# Substitutions in an antibody Fv against ATP synthase subunit delta

The target is ATP synthase subunit delta from Gammaproteobacteria.

Target sequence: MSEFITVARPYAKAAFDFAVEHQSVERWQDMLAFAAEVTKNEQMAELLSGALAPETLAESFIAVCGEQLDENGQNLIRVMAENGRLNALPDVLEQFIHLRAVSEATAEVDVISAAALSEQQLAKISAAMEKRLSRKS

Starting Fv, with heavy (HC) and light (LC) chains each numbered sequentially: VH: QVQLVQSGAEVKKPGASVKVSCKASGYTFTKSIINWMRQAPGQGLEWMGWILVLTGFTTYADKFQGRVTFTLDTSISTAYMELSRLRSDDTAVYYCARRLKYGTSPLDYWGQGTLVTVSS VL: DVVMTQSPLSLPVTLGQPASISCRSSQSLLLVNGKSALHWYLQKPGQSPQLLIYLASKRASGVPDRFSGSGSGTDFTLKISRVEAEDVGVYYCMQNSQKPATFGQGTKLEIK

All structures and effects on binding are computed predictions rather than measurements.

## HC Phe57 to Ser and HC Thr104 to His

With Ser57 and His104 in the HC, predicted affinity decreases sharply. In the starting design, HC Phe57 lies against target Asn41, Gln43, Met44 and Val64, and HC Thr104 hydrogen-bonds through its backbone to target Glu67. The variant cannot be placed reliably, and either substitution could be responsible.

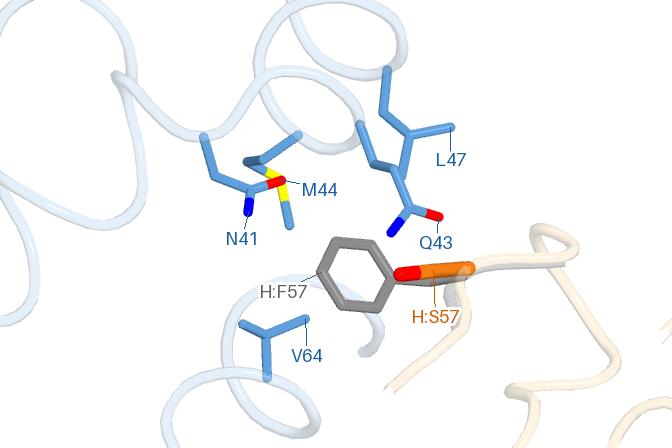
HC Phe57 (gray) to Ser (orange), overlaid on the starting pose, with target Asn41, Gln43, Met44 and Val64 (blue). The close-ups each come from a single predicted structure, whose polar contacts are dashed; a bond that most other predictions lack is treated as absent in the text.

## HC Ser105 to Gln and HC Pro106 to Glu

These two CDR-H3 substitutions are predicted to impair binding severely. Neither original residue steadily touches the target, and the variant's position is uncertain, so contacts offer no explanation. The proline may help shape the loop.

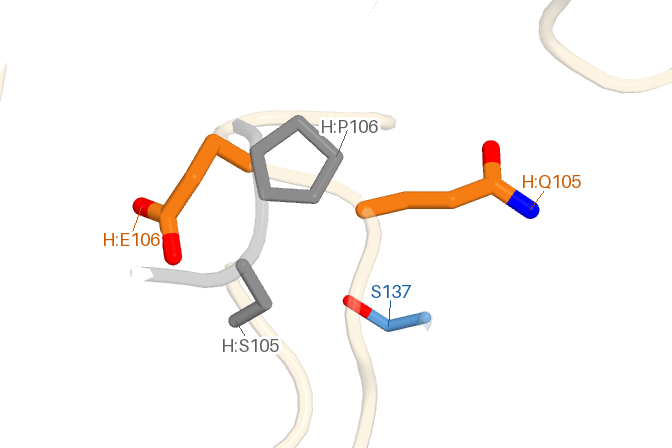
HC Ser105 to Gln and Pro106 to Glu, overlaid on the starting pose, with target Ser137.

## HC Lys101 to Ala, HC Ser105 to Thr and LC Ser97 to Lys

The triple variant is a poorer predicted binder, with no dependable binding geometry. None of the replaced residues has a stable target contact, so the effect may be indirect.

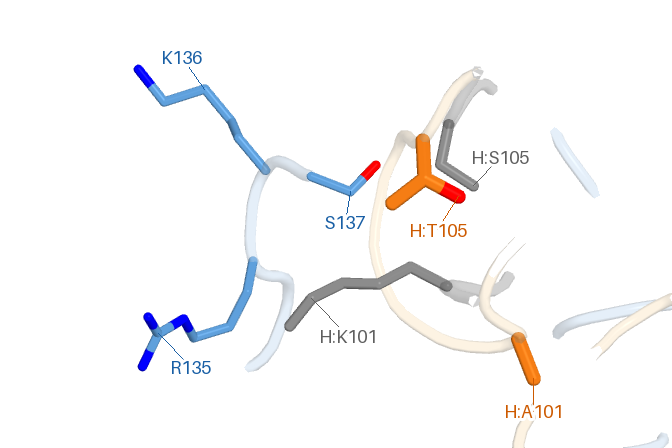
HC Lys101 to Ala and Ser105 to Thr, overlaid on the starting pose, with target Arg135, Lys136 and Ser137.

## HC Thr55 to Val and LC Asn33 to Asp

With HC Val55 and LC Asp33, the modelled interaction gets stronger, and this variant becomes the parent sequence for further substitutions. Valine keeps threonine's packing against target Leu47 and Ser60 but gives up the hydrogen bond to Ser60. A similarly sized nonpolar group plausibly suits the leucine, although LC Asp33 may contribute despite lacking a steady contact. Elsewhere, HC Tyr102 loses its packing against target Glu59.

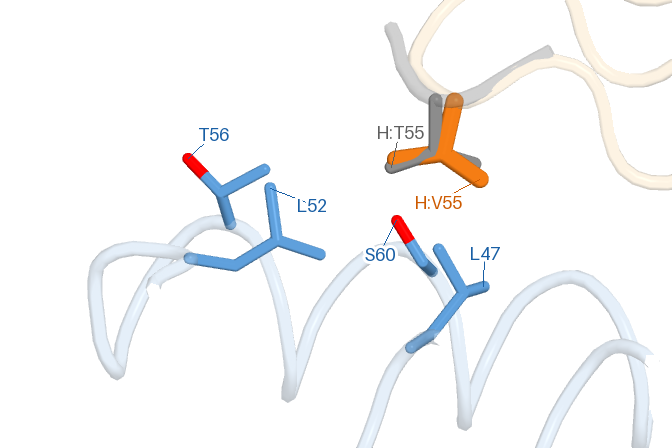
HC Thr55 to Val, with target Leu47, Leu52, Thr56 and Ser60.

## HC Val55 to Leu and HC Phe57 to Leu

Leucine at both positions gives a much poorer predicted binder that cannot be confidently positioned. HC Leu55 may be too long for the space beside target Leu47 and Ser60, while HC Leu57 lacks the flat ring that meets target Met44 and Val64.

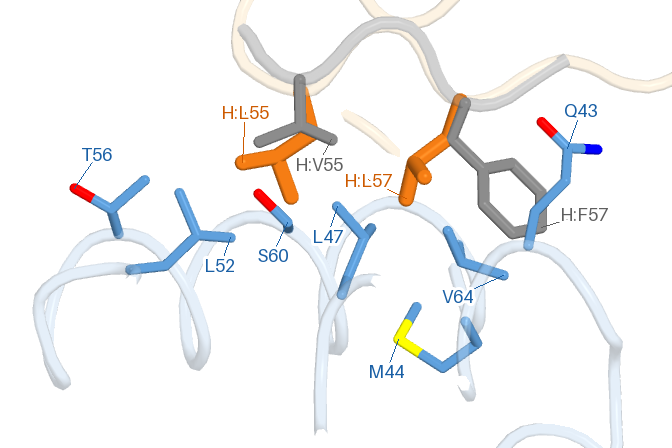
HC Val55 to Leu and Phe57 to Leu, overlaid on the parent pose, with target Met44, Leu47, Ser60 and Val64.

## HC Leu54 to Tyr and LC Val32 to Trp

Predicted affinity decreases with these two aromatic substitutions. HC Tyr54 gains a hydrogen bond to target Thr56 but loses leucine's contact with Glu59. LC Trp32 keeps valine's contacts with target Arg27 and Asp70 and also reaches Met31. Added contacts therefore need not improve a design.

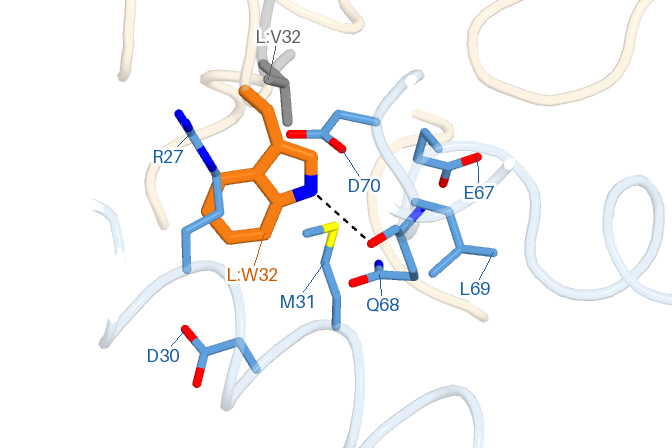
LC Val32 to Trp, with target Arg27, Met31 and Asp70.

## HC Phe57 to Arg and HC Gly103 to Ala

With Arg57 and Ala103 in the HC, the modelled interaction gets far weaker, and no reliable complex emerges. Arginine would bring a charge to nonpolar target Met44 and Val64, a plausible penalty. HC Gly103 only grazes target Glu67, but its replacement may also matter.

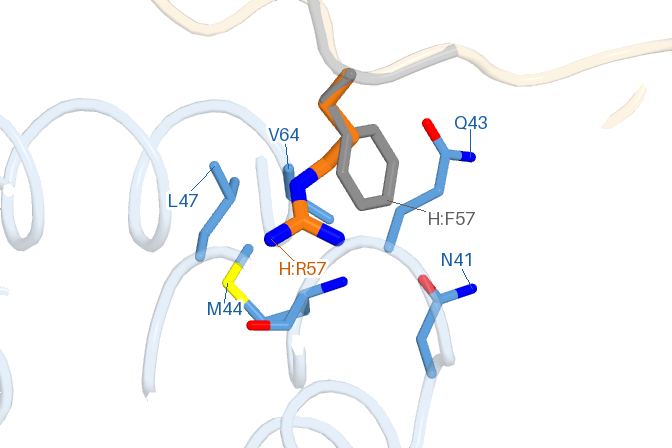
HC Phe57 to Arg, overlaid on the parent pose, with target Gln43, Met44 and Val64.

## HC Thr58 to Ser and LC Val32 to Asn

This pair leaves predicted affinity essentially unchanged, and the parent sequence stays. HC Ser58 keeps the backbone hydrogen bond to target Gln43 but loses the side-chain one. LC Asn32 still meets target Arg27, though not Asp70. Both lost contacts appear dispensable here.

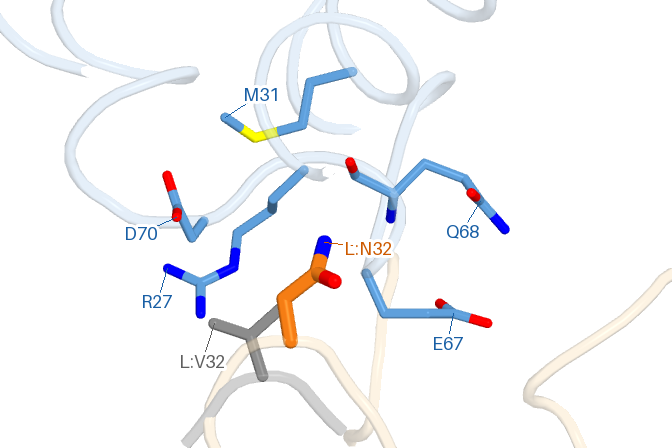
LC Val32 to Asn, with target Arg27, Met31 and Asp70.

## HC Leu54 to Tyr and HC Tyr102 to His

Together, HC Tyr54 and His102 are predicted to impair binding. HC Tyr54 again touches target Thr56 without Glu59, while HC His102, like the tyrosine it replaces, only brushes Glu59. Suspicion falls on HC Tyr54, although it is never tested alone.

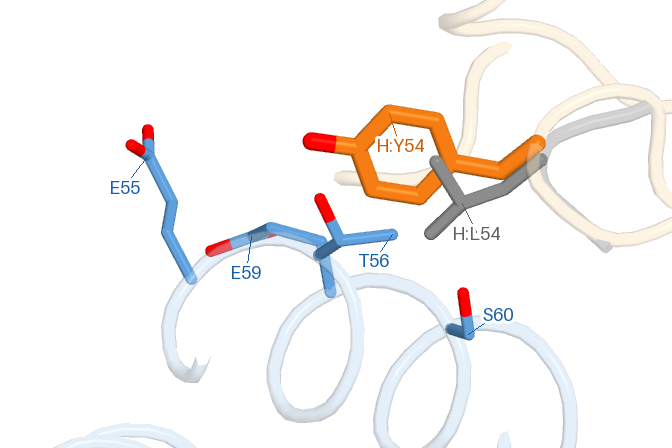
HC Leu54 to Tyr, with the parent overlaid on the new pose, near target Thr56, Glu59 and Ser60.

## HC Leu54 to Thr, HC Gly56 to His and HC Phe57 to Tyr

These three CDR-H2 substitutions yield a poorer predicted binder. HC Tyr57 preserves the ring's contacts and adds a hydrogen bond to target Asn41, and LC Val32 now reaches target Met31. HC His56, like glycine, only skims target Gln43. The shorter HC Thr54 loses leucine's packing against target Thr56 and Glu59, which may outweigh the gains.

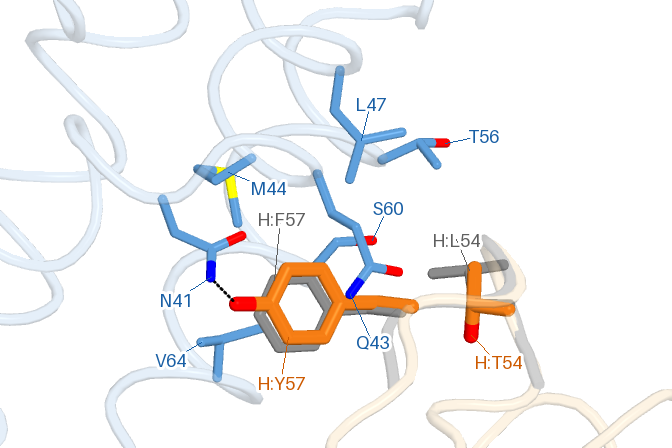
HC Leu54 to Thr and Phe57 to Tyr, with target Asn41, Met44, Thr56 and Ser60.

## HC Trp50 to Ile and LC Leu31 to His

Predicted affinity decreases greatly with HC Ile50 and LC His31, and the binding geometry becomes uncertain. In the parent sequence, LC Leu31 rests against target Glu67, whereas HC Trp50 scarcely reaches target Val64. The cost could come from disturbing the leucine's packing or from removing a ring that supports neighbouring loops.

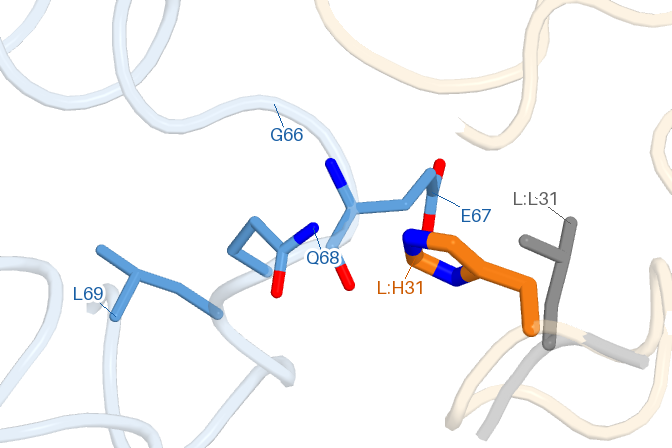
LC Leu31 to His, overlaid on the parent pose, with target Gly66, Glu67 and Gln68.

## HC Gly56 to Ala, HC Tyr102 to Val and LC Val32 to Asp

This combination makes the modelled interaction much weaker. HC Ala56 remains marginal to target Gln43, and HC Val102 picks up target Ala63. LC Asp32, however, loses valine's contacts with target Arg27 and Asp70, perhaps because Asp70 and nearby Glu67 repel its carboxylate.

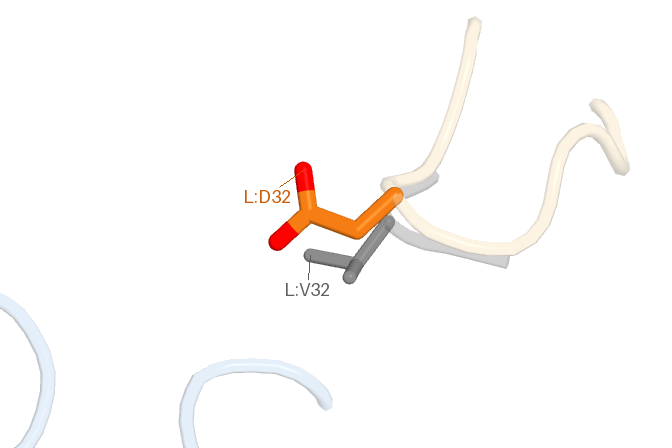
LC Val32 to Asp, with the parent overlaid on the new pose and no target residue near enough to draw.

## LC Val32 to Ala and LC Gln98 to Lys

Predicted affinity increases with LC Ala32 and Lys98, and both enter the parent sequence. Alanine keeps the contact with target Asp70 but drops Arg27, and neither residue at LC position 98 steadily touches the target. The contacts do not explain the gain, though added positive charge may complement this acidic surface.

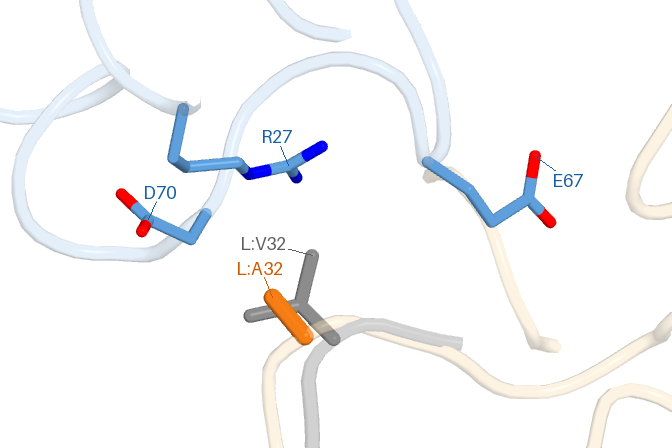
LC Val32 to Ala, with target Arg27, Glu67 and Asp70.

## HC Phe57 to Arg, HC Tyr102 to Leu and LC Asn96 to Tyr

The resulting Fv is a far poorer predicted binder, with no trustworthy placement. It lacks both the HC Phe57 ring and that of HC Tyr102, which in the current parent sequence lies against target Glu59, Ile62 and Ala63. Either loss could matter, as could enlarging LC Asn96, which lightly touches target Glu67.

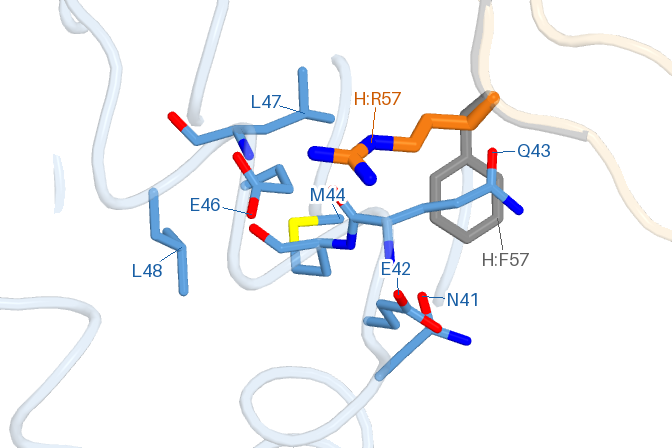
HC Phe57 to Arg, overlaid on the parent pose, with target Asn41, Gln43, Met44 and Leu47.

## HC Val55 to Lys, HC Phe57 to Leu and LC Ser97 to Asp

These substitutions are predicted to impair binding heavily. The new contacts cannot be assigned, but the old ones suggest reasons. Lysine puts a charge where HC Val55 meets target Leu47, the HC Phe57 ring is removed, and aspartate introduces a like charge where LC Ser97 meets target Glu67.

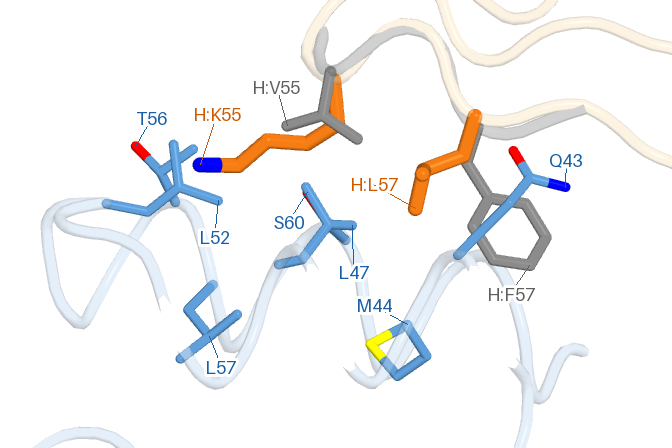
HC Val55 to Lys and Phe57 to Leu, overlaid on the parent pose, with target Met44, Leu47 and Ser60.

## HC Leu52 to Arg, HC Phe57 to Leu and HC Tyr102 to Trp

Predicted affinity decreases steeply with this set, leaving the complex poorly defined. HC Leu52 sits against the small target residues Ser60 and Ala63, where a long, charged arginine may fit badly. That effect cannot be separated from losing HC Phe57 or enlarging HC Tyr102 beside target Ile62.

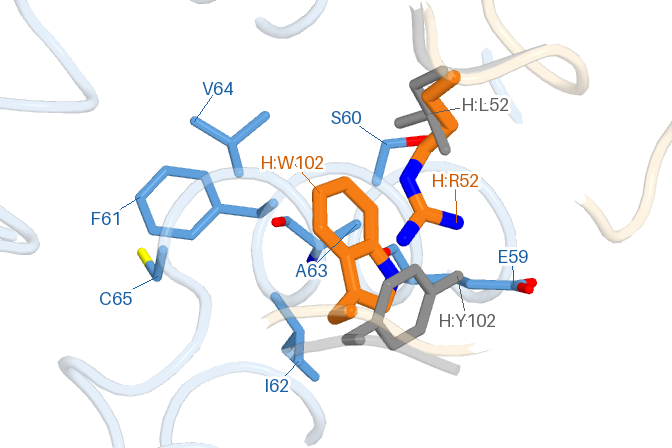
HC Leu52 to Arg and Tyr102 to Trp, overlaid on the parent pose, with target Glu59, Ser60, Ile62 and Ala63.

## HC Arg99 to Ser, HC Leu100 to Glu and HC Gly103 to Thr

These three CDR-H3 substitutions are predicted to improve binding, and all are kept. Whereas glycine only grazes target Gly66 and Glu67, HC Thr103 packs against target Val64 and hydrogen-bonds to the backbone of Ala63 and Val64, with a further backbone-to-backbone bond to Ala63. Its hydroxyl plausibly satisfies exposed carbonyls at the end of this helix. HC Tyr102 also gains contacts with target Gly66 and Glu67 and a hydrogen bond to Gln74. HC positions 99 and 100 make no steady contact before or after, but may influence loop shape.

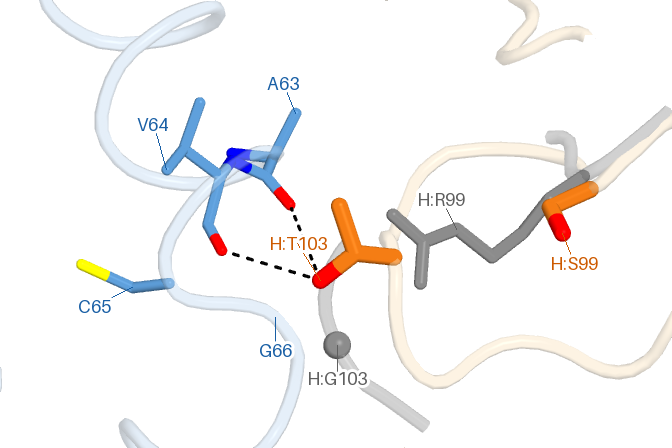
HC Gly103 to Thr and Arg99 to Ser, with the parent overlaid on the new pose, near target Ala63, Val64, Cys65 and Gly66.

## The resulting design and the target's preferences

The best design combines HC Thr55 to Val, Arg99 to Ser, Leu100 to Glu and Gly103 to Thr with LC Val32 to Ala, Asn33 to Asp and Gln98 to Lys. It is a far better predicted binder than the starting Fv, although its interface is modelled with only moderate confidence.

Final sequence: VH: QVQLVQSGAEVKKPGASVKVSCKASGYTFTKSIINWMRQAPGQGLEWMGWILVLVGFTTYADKFQGRVTFTLDTSISTAYMELSRLRSDDTAVYYCARSEKYTTSPLDYWGQGTLVTVSS VL: DVVMTQSPLSLPVTLGQPASISCRSSQSLLLADGKSALHWYLQKPGQSPQLLIYLASKRASGVPDRFSGSGSGTDFTLKISRVEAEDVGVYYCMQNSKKPATFGQGTKLEIK

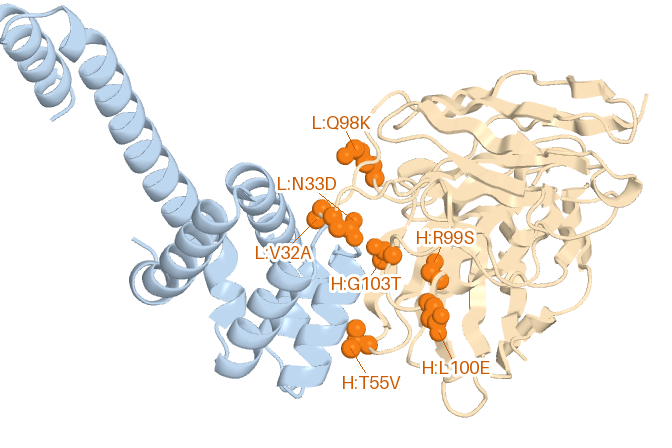
The final complex, with the target pale blue, the binder pale orange and side chains that differ from the start as orange spheres.

Because substitutions always come in groups, preferences at single positions remain inferences. The predictions favor a largely nonpolar CDR-H2 against the target's helices: HC Phe57 on Met44 and Val64, HC Trp50 on Val64, a compact HC Val55 on Leu47, and HC Leu52 and Leu54 along the target stretch from Thr56 to Ala63. HC Thr58 adds a backbone hydrogen bond to target Gln43 that serine also supplies.

In CDR-H3, they favor a small hydrogen-bonding residue, HC Thr103, at the backbone of target Ala63 and Val64, flanked by HC Tyr102 reaching target Gln74 and HC Thr104 bonding to target Glu67. LC Leu31 also covers Glu67, and LC Ser97 bonds through its backbone to target Gln68. A small, neutral LC Ala32 fits against target Met31 and Gln68 to Asp70, with its backbone bonding to target Arg27 and Glu67.

The predictions disfavor designs that lose the aromatic ring at HC position 57, replace HC Leu54 with tyrosine or threonine, put longer or charged side chains at HC positions 52 and 55, or place aspartate at LC positions 32 or 97, beside the target's acidic loop.